# A nanobody against a NirD/YgiW/YdeI family stress tolerance protein

A phenylalanine ends the target chain, offering a binder both an aromatic ring to pack against and a terminal backbone to hydrogen-bond with. The target was a NirD/YgiW/YdeI family stress tolerance protein from an unclassified Endozoicomonas, and the binder was a 116-residue nanobody. All structures and binding changes were computed by a structure prediction model, and none was measured.

Target sequence: MKGLIFSGLCFLSLPAFSENDLPLPSPPASAEAHDYKKQSIEQVIDSGDDDELVRLSGQIIKKLRCSIYLFRDKTGEIQIQIKNDDIPKKGLLFRSPTIIKGEVTKDPNKPIVVEADKILYVF

Starting nanobody: QVQLQESGGGLVQAGGSLRLSCAASGNIISKYGMGWYRQAPGKEREFVAGIKDGTTEYADSVKGRFTISRDNAKNTVYLQMNSLKPEDTAVYYCAAISEKSDEAYWGQGTQVTVSS

Co-folded model of the target and the binder:
């Protein structure tokens, strides 16, 4: 009987809470992270943080490659990632006034990308 | 459901004018953003002009030459196109777009051809 994979796996799950009146964990910041900060492309590039939630106002110019699009406002251009499942049912509109709500991805050796969560058209 | 019908396209000399109309079924013009788009052969469909809640927007290439307007009583949107250039040659589409429901309705298009 060598199947004594001991119930020790159950012990991994429970660091004890301290009884010394540690504060309760704060609610996850995700409730506030639903707020997308209005920014220009230049602001995202120059001073935006990795993983920041942003609201961009501009136009989709062209598809660059699979799921990657060029987005432009008055301050510059940035790549956006739009997953196929996130494309509106009626398709993407190019050079149309467009609001992108998404998350910034900064990688030192790659172009900055905004991963789109939502695409909104005005007209 | 929503149906859009463009009219007023045709052949015109450079420097001329055309007025496009978009008649909509149902009472949607005050409820939706209304826009004009165009598509030349081999190019993607591009924004020309839009109107929503009294606010208008224009593509840079048409500012000062084109005017979008609406008549809610006739449920119709217009595009007045002045000082036409050969590069304005395209099929022009009317669109009704709702950001709340991801709905977009398109007309069948009207051809505009500007000869030099």
């Amino acid at each position: 009987m060598k199947g004594l994979i001991f119930s020790g796996l159950c012990f991994l799950s429970l660091p004890a809470f301290s009884e010394n009146d540690l504060p309760l964990p704060s609610p996850p910041a995700s409730a506030e992270a639903h707020d997308y900060k209005k920014q220009s492309i230049e602001q995202v590039i120059d001073s935006g943080d990795d993983d920041e939630l942003v609201r961009l106002s501009g136009q989709i110019i062209k598809k660059l490659r699979c799921s990657i699009y060029l987005f432009r406002d008055k301050t510059g251009e940035i790549q956006i990632q739009i997953k196929n499942d996130d494309i509106p049912k009626k398709g993407l509109l190019f050079r149309s006034p467009t609001i992108i709500k998404g998350e910034v991805t900064k990688d030192p050796n790659k172009p900055i990308v905004v991963e789109a969560d939502k695409i909104l058209y005005v007209f | 459901q929503v149906q859009l019908q463009e009219s007023g396209g045709g052949l015109v000399q450079a420097g001329g004018s055309l007025r496009l109309s978009c008649a909509a079924s149902g009472n949607i013009i005050s409820k939706y953003g209304m826009g004009w788009y165009r598509q030349a052969p081999g190019k993607e469909r591009e924004f020309v002009a839009g109107i929503k809640d009294g606010t208008t927007e224009y593509a840079d290439s048409v500012k000062g030459r084109f005017t979008i307007s609406r008549d809610n009583a006739k449920n119709t949107v217009y595009l007045q196109m002045n000082s036409l250039k050969p590069e304005d040659t395209a099929v022009y589409y009317c669109a009704a777009i709702s950001e709340k429901s991801d709905e977009a309705y398109w007309g069948q298009g009207t051809q505009v051809t500007v000869s030099s």

Numbering was sequential along each chain, with no antibody scheme applied. In the starting model, the binder's F47, K52, E57 and I97 gathered around that terminal residue, F123, while its Y37 hydrogen-bonded to the F123 backbone. In a nearby target loop, L93 met the binder's Y37 and W106, and F94 met its E44. Each mutant was built on the best design so far, called the current lead.

## G50I

With G50I, the predicted complex seemed more loosely bound. The binder's G50, in CDR2, had only grazed target F123, and with isoleucine there the nanobody could not be placed reliably. A hydrophobic side chain can suit an aromatic neighbour, but this position probably lacked room for one. The starting design remained the current lead.

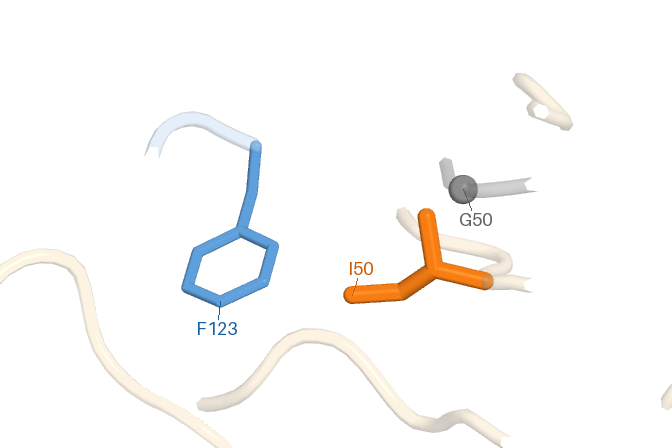
G50I beside target F123, with the old side chain in gray, the new one in orange and the target in blue. The close-ups each come from a single predicted structure, whose polar contacts are dashed; some don't hold up in repeat predictions, and the text doesn't count them.

## Y105G

The modelled interface after Y105G was plausibly as stable as before. Neither tyrosine nor glycine at this CDR3 position kept a lasting contact with the target, which may be why a whole ring could go unmissed. The edit was not retained.

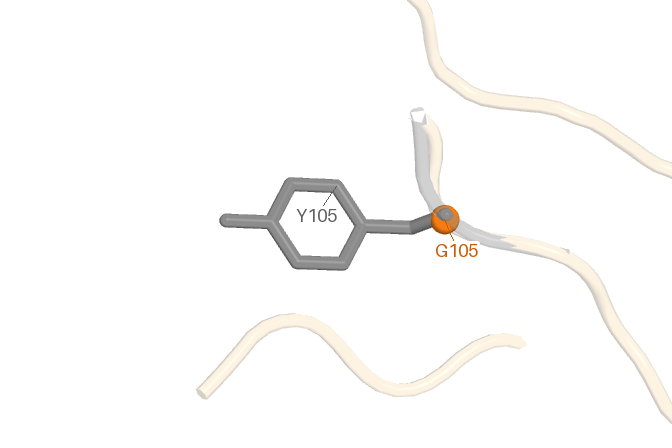
Y105G, with the old binder laid onto the new pose and no target residue near enough to draw.

## I51V and E99Y

For I51V with E99Y, predicted binding was flat. Valine at CDR2 position 51 brushed target F123 just as isoleucine had. In CDR3, E99 had skimmed target L120 and Y121, whereas the tyrosine rested against L120. That added packing brought no evident net gain, and neither edit was kept.

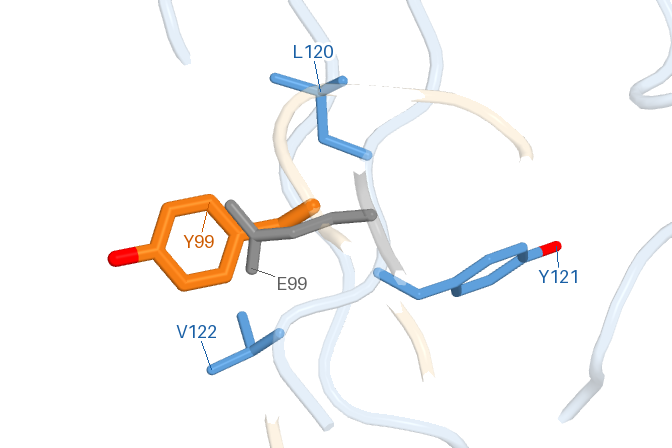
E99Y near target L120, Y121 and V122.

## I51T and E57I

Computed binding strength for the I51T and E57I mutant seemed level with the current lead. The binder's residue 51 again stayed at the fringe of target F123. Further along CDR2, isoleucine at 57 preserved the glutamate's packing against F123 and also reached target P97. The negative charge therefore appeared dispensable in this setting, but the pair was not carried forward.

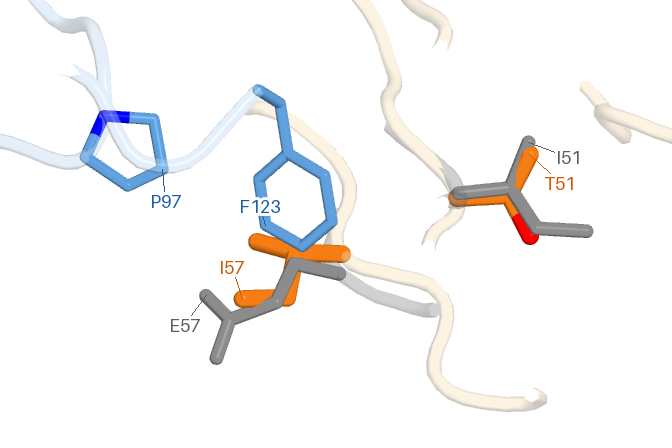
E57I and I51T near target P97 and F123.

## G33P

Modelling G33P suggested better binding to the target. In CDR1, G33 had made only glancing contact with target V122 and F123, while proline settled against F123. Elsewhere, the binder's framework residues R45 and F47 gained main-chain hydrogen bonds with the backbone of target F94.

Proline supplies a compact nonpolar ring and restricts a backbone that glycine leaves flexible. Either property could have helped seat the nanobody. This mutant became the current lead.

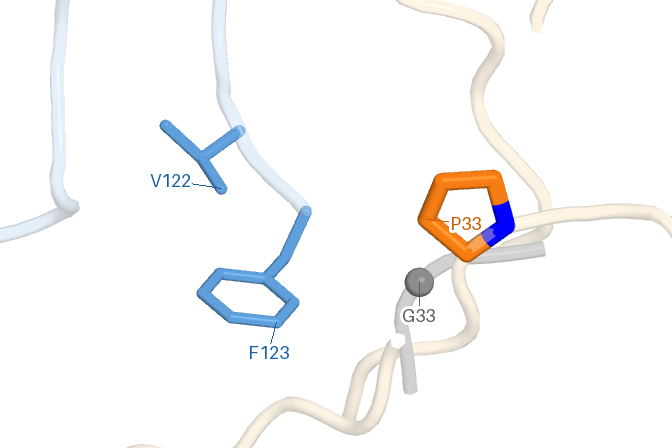
G33P beside target V122 and F123.

## I97E

With I97E, the modelled complex seemed far more loosely bound. In the current lead, I97 of CDR3 lay against target K90 and F123, but the glutamate mutant had no dependable binding pose. Although a lysine was nearby, the cost of stripping water from a carboxylate beside a phenyl ring probably outweighed any attraction. I97 was retained.

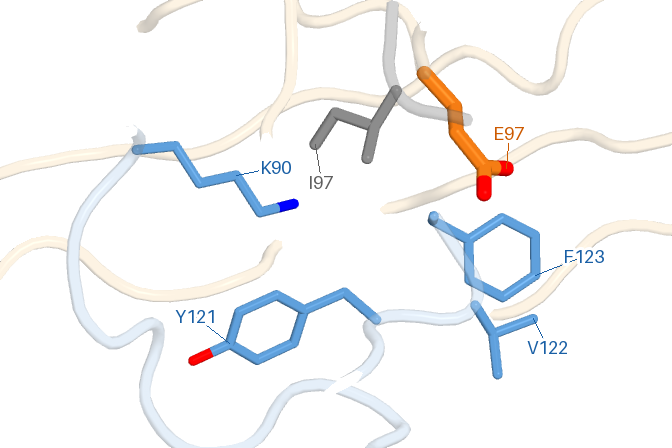
I97E laid onto the earlier design's pose, with target K90, Y121, V122 and F123.

## P33E and K52Y

After P33E and K52Y, the interface was predicted to be much less stable. The binder's P33 and K52 had both pressed against target F123, and without them the model found no convincing arrangement. Glutamate put a charge in place of the useful proline, and tyrosine put a broad ring in place of a flexible CDR2 chain. Either might have disturbed the fit, and both were discarded.

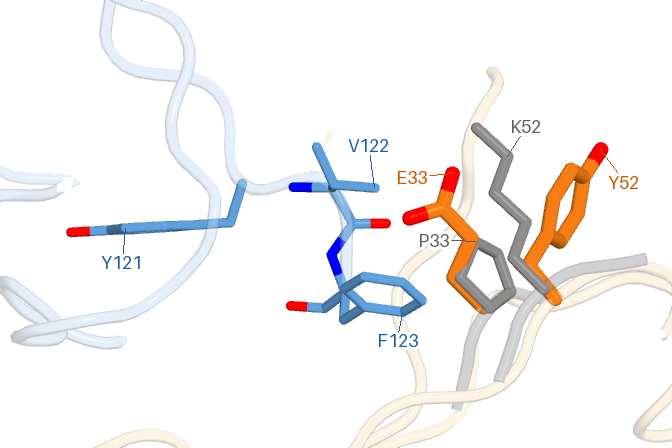
P33E and K52Y laid onto the earlier design's pose, with target Y121, V122 and F123.

## E99M and D102K

The prediction for E99M with D102K was that binding fell steeply. In CDR3, E99 had lightly touched target L120 and Y121, and D102 had leaned on target K89. The mutant's placement was too uncertain to yield contacts. A new lysine facing K89 could have been repelled, although the methionine's share could not be separated. The current lead stood.

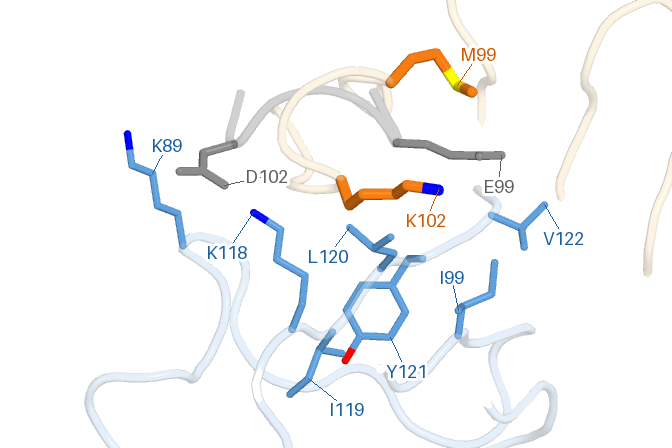
D102K and E99M laid onto the earlier design's pose, with target residues including K89, K118, L120 and Y121.

## G50A and I97T

Expected binding strength for the G50A and I97T mutant was far below that of the current lead. The binder's G50 had sat at the edge of target F123 and its I97 against K90 and F123, but no trustworthy pose survived the edits. Threonine is branched like isoleucine yet smaller and more polar, so it may have covered the ring poorly. Alanine may also have crowded position 50. Neither edit was kept.

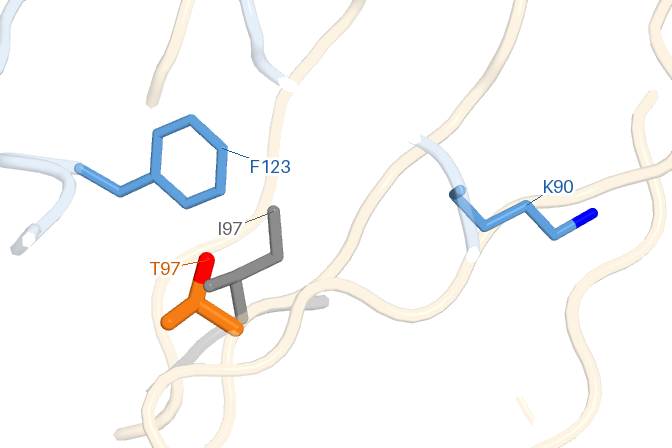
I97T beside target K90 and F123.

## G50V and D102A

The calculation for G50V with D102A suggested poorer binding. Valine packed against target F123, which glycine had scarcely reached, and the binder's residue 102 moved from target K89 to I119 and Y121.

The whole pose shifted as well. The binder's E99 gained packing with target Y121 and a hydrogen bond to the F123 backbone, but its Y37 lost its own bond to that backbone, and its R45 let go of target L93 and F94. The new contacts apparently did not repay the lost framework ones, and the mutant was set aside.

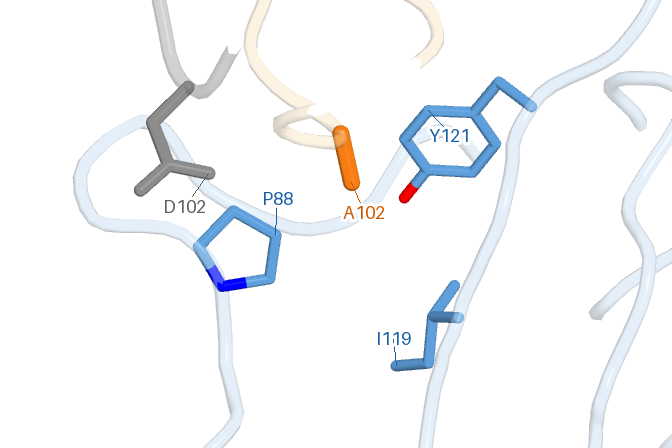
D102A near target P88, I119 and Y121, with the old binder laid onto the new pose.

## G50D

With G50D, the computed complex seemed much more loosely bound. Where glycine had just reached target F123, aspartate left the nanobody without a credible position. It added both volume and charge next to a nonpolar ring. Together with G50I, this suggested that the position was best left without a side chain, and G50 stayed.

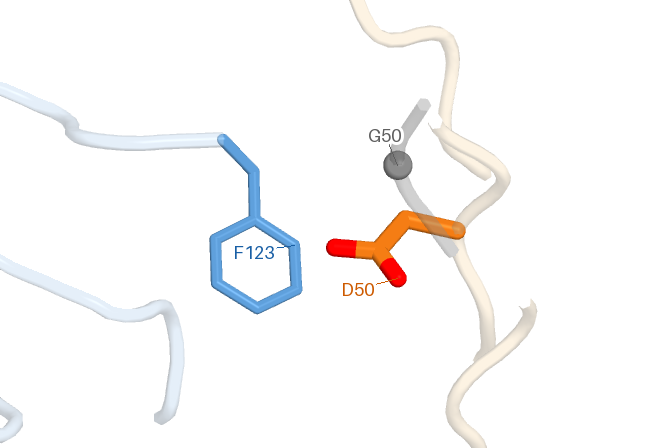
G50D beside target F123.

## E57W

The modelled interface after E57W was plausibly far less stable. The binder's E57 had flanked target F123, and the tryptophan mutant could not be docked with any certainty. Since isoleucine had been tolerated here in an earlier pair, the bulk of the indole was a likelier cause than the loss of charge. The edit was dropped.

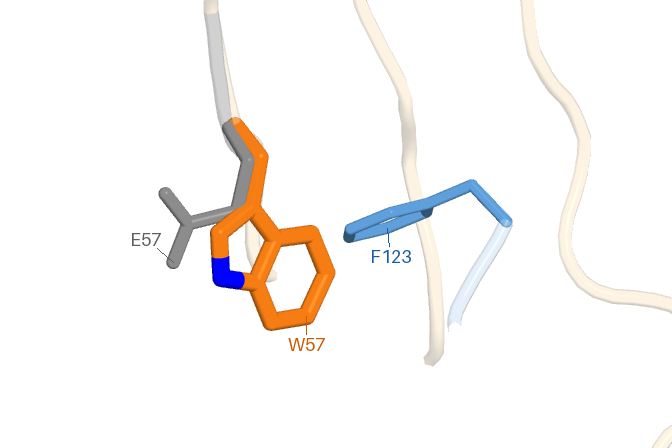
E57W laid onto the earlier design's pose, with target F123.

## G50L and E57D

For G50L with E57D, predicted binding was sharply down. Both CDR2 positions had bordered target F123, G50 faintly and E57 closely, and the mutant gave no reliable pose. Leucine fitted the pattern of unwelcome side chains at 50, although the shorter aspartate might also have weakened packing at 57. The current lead was unchanged.

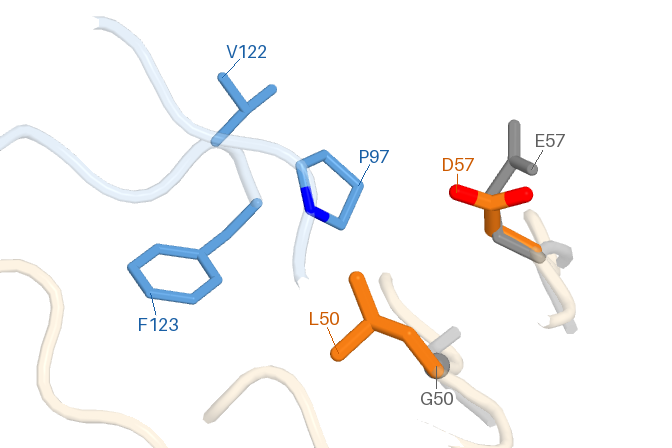
E57D and G50L near target P97, V122 and F123.

## I97L and A104Y

Predicted binding strength for the I97L and A104Y mutant seemed far higher than for the current lead. In CDR3, leucine at 97 kept the contact with target F123 and gave up the one with K90. The binder's A104 had met only K90, whereas tyrosine lay against target L93, Y121 and F123 and hydrogen-bonded to the F123 backbone.

Tyrosine's ring and hydroxyl suit a site that mixes hydrophobic side chains with available backbone, so it plausibly tied the target's loop to its terminus. Neither edit was tested alone, however, and the credit belonged to the pair. The gain came even though the binder's R45 now sat near the like-charged target K90. This mutant became the current lead.

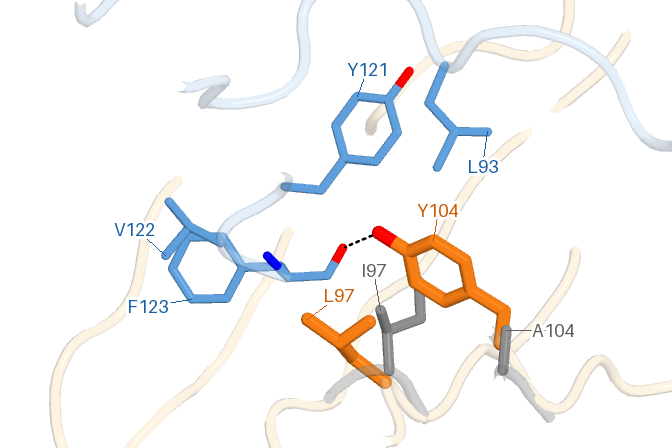
A104Y and I97L near target L93, Y121, V122 and F123, with the old binder laid onto the new pose.

## K52V and E57V

With K52V and E57V, the predicted complex seemed far more loosely bound. Both long CDR2 side chains had lain against target F123. In a shifted pose, the binder's V52 touched target V122 and F123, while its V57 reached only P97.

The binder gained packing of P33 with target V122 and of Y37 with F123, plus a salt bridge from D53 to target K38, and its R45 moved away from target K90. However, Y37 lost target L93 and E44 lost target F94. Short, branched valines may have enclosed the terminal ring less well, at the expense of the framework's hold on the loop. Both edits were rejected.

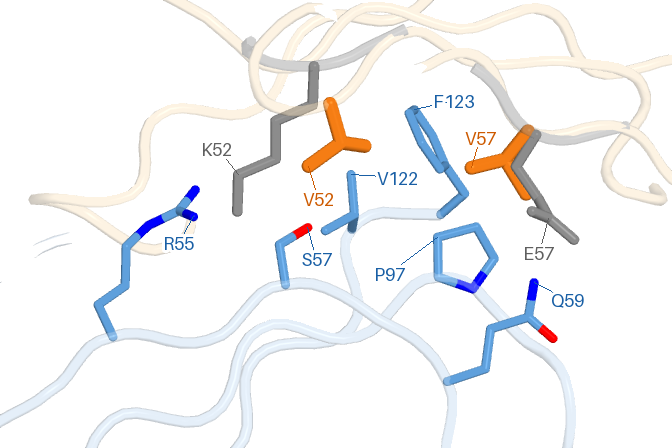
K52V and E57V near target residues including P97, V122 and F123, with the old binder laid onto the new pose.

## S98D and D102E

Modelling S98D with D102E suggested better binding. In CDR3, residue 98 had no persistent target contact as either serine or aspartate. D102 had only grazed target K118 and L120 in the current lead, but glutamate formed a salt bridge with K118 and rested against L120. Its extra methylene plausibly supplied the necessary reach, although an indirect contribution from S98D could not be excluded. Both edits were kept.

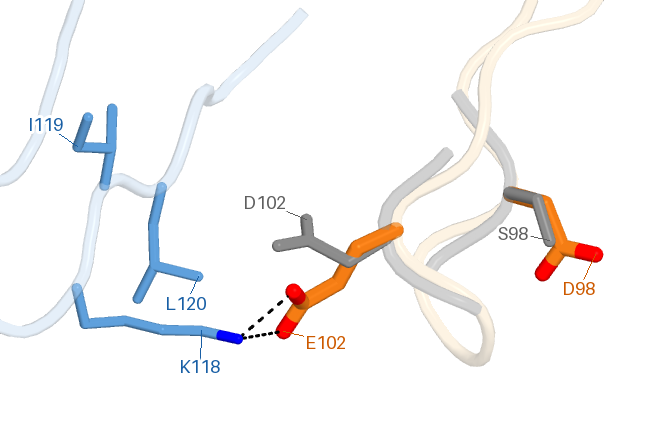
D102E and S98D, with target K118, I119 and L120.

## The design with G33P, I97L, S98D, D102E and A104Y

The best design overall combined these five edits. It was predicted to bind far better than the starting nanobody, and its interface was modelled with confidence.

Final nanobody: QVQLQESGGGLVQAGGSLRLSCAASGNIISKYPMGWYRQAPGKEREFVAGIKDGTTEYADSVKGRFTISRDNAKNTVYLQMNSLKPEDTAVYYCAALDEKSEEYYWGQGTQVTVSS

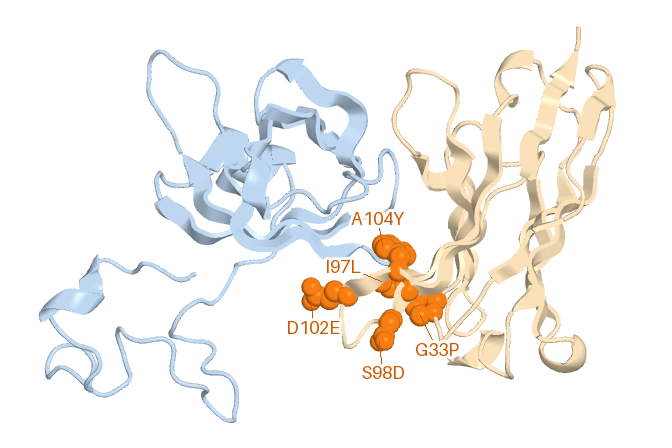
The whole final complex, with the target in pale blue, the binder in pale orange and the side chains that differ from the start as orange spheres.

## What the predictions favored

The predictions favored a binder that enclosed target F123 while holding the loop from L93 to P97. The binder's F47, K52, E57, L97 and Y104 surrounded F123, and its Y37 and Y104 hydrogen-bonded to that residue's backbone. Framework residues Y37, E44 to F47 and W106 held the loop, with R45 and F47 bonding to target F94 backbone to backbone. These framework positions were never edited, so the case for them rested on contacts alone.

In the binder's CDRs, the preferred choices were proline at 33, glycine at 50, and an aliphatic side chain at 97 paired with tyrosine at 104. The long K52 and E57 were worth keeping, although isoleucine was tolerated at 57. At the rim, glutamate at 102, introduced with aspartate at 98, complemented target K118. Positions 51 and 105 appeared permissive.

The predictions argued against a side chain at 50, a charge at 97 and a bulky ring at 57. Less certainly, because the edits came in pairs, they disfavored threonine at 97, replacement of K52 and a positive charge at 102. New contacts did not improve predicted binding when they came with a shift that loosened the framework from target L93 and F94.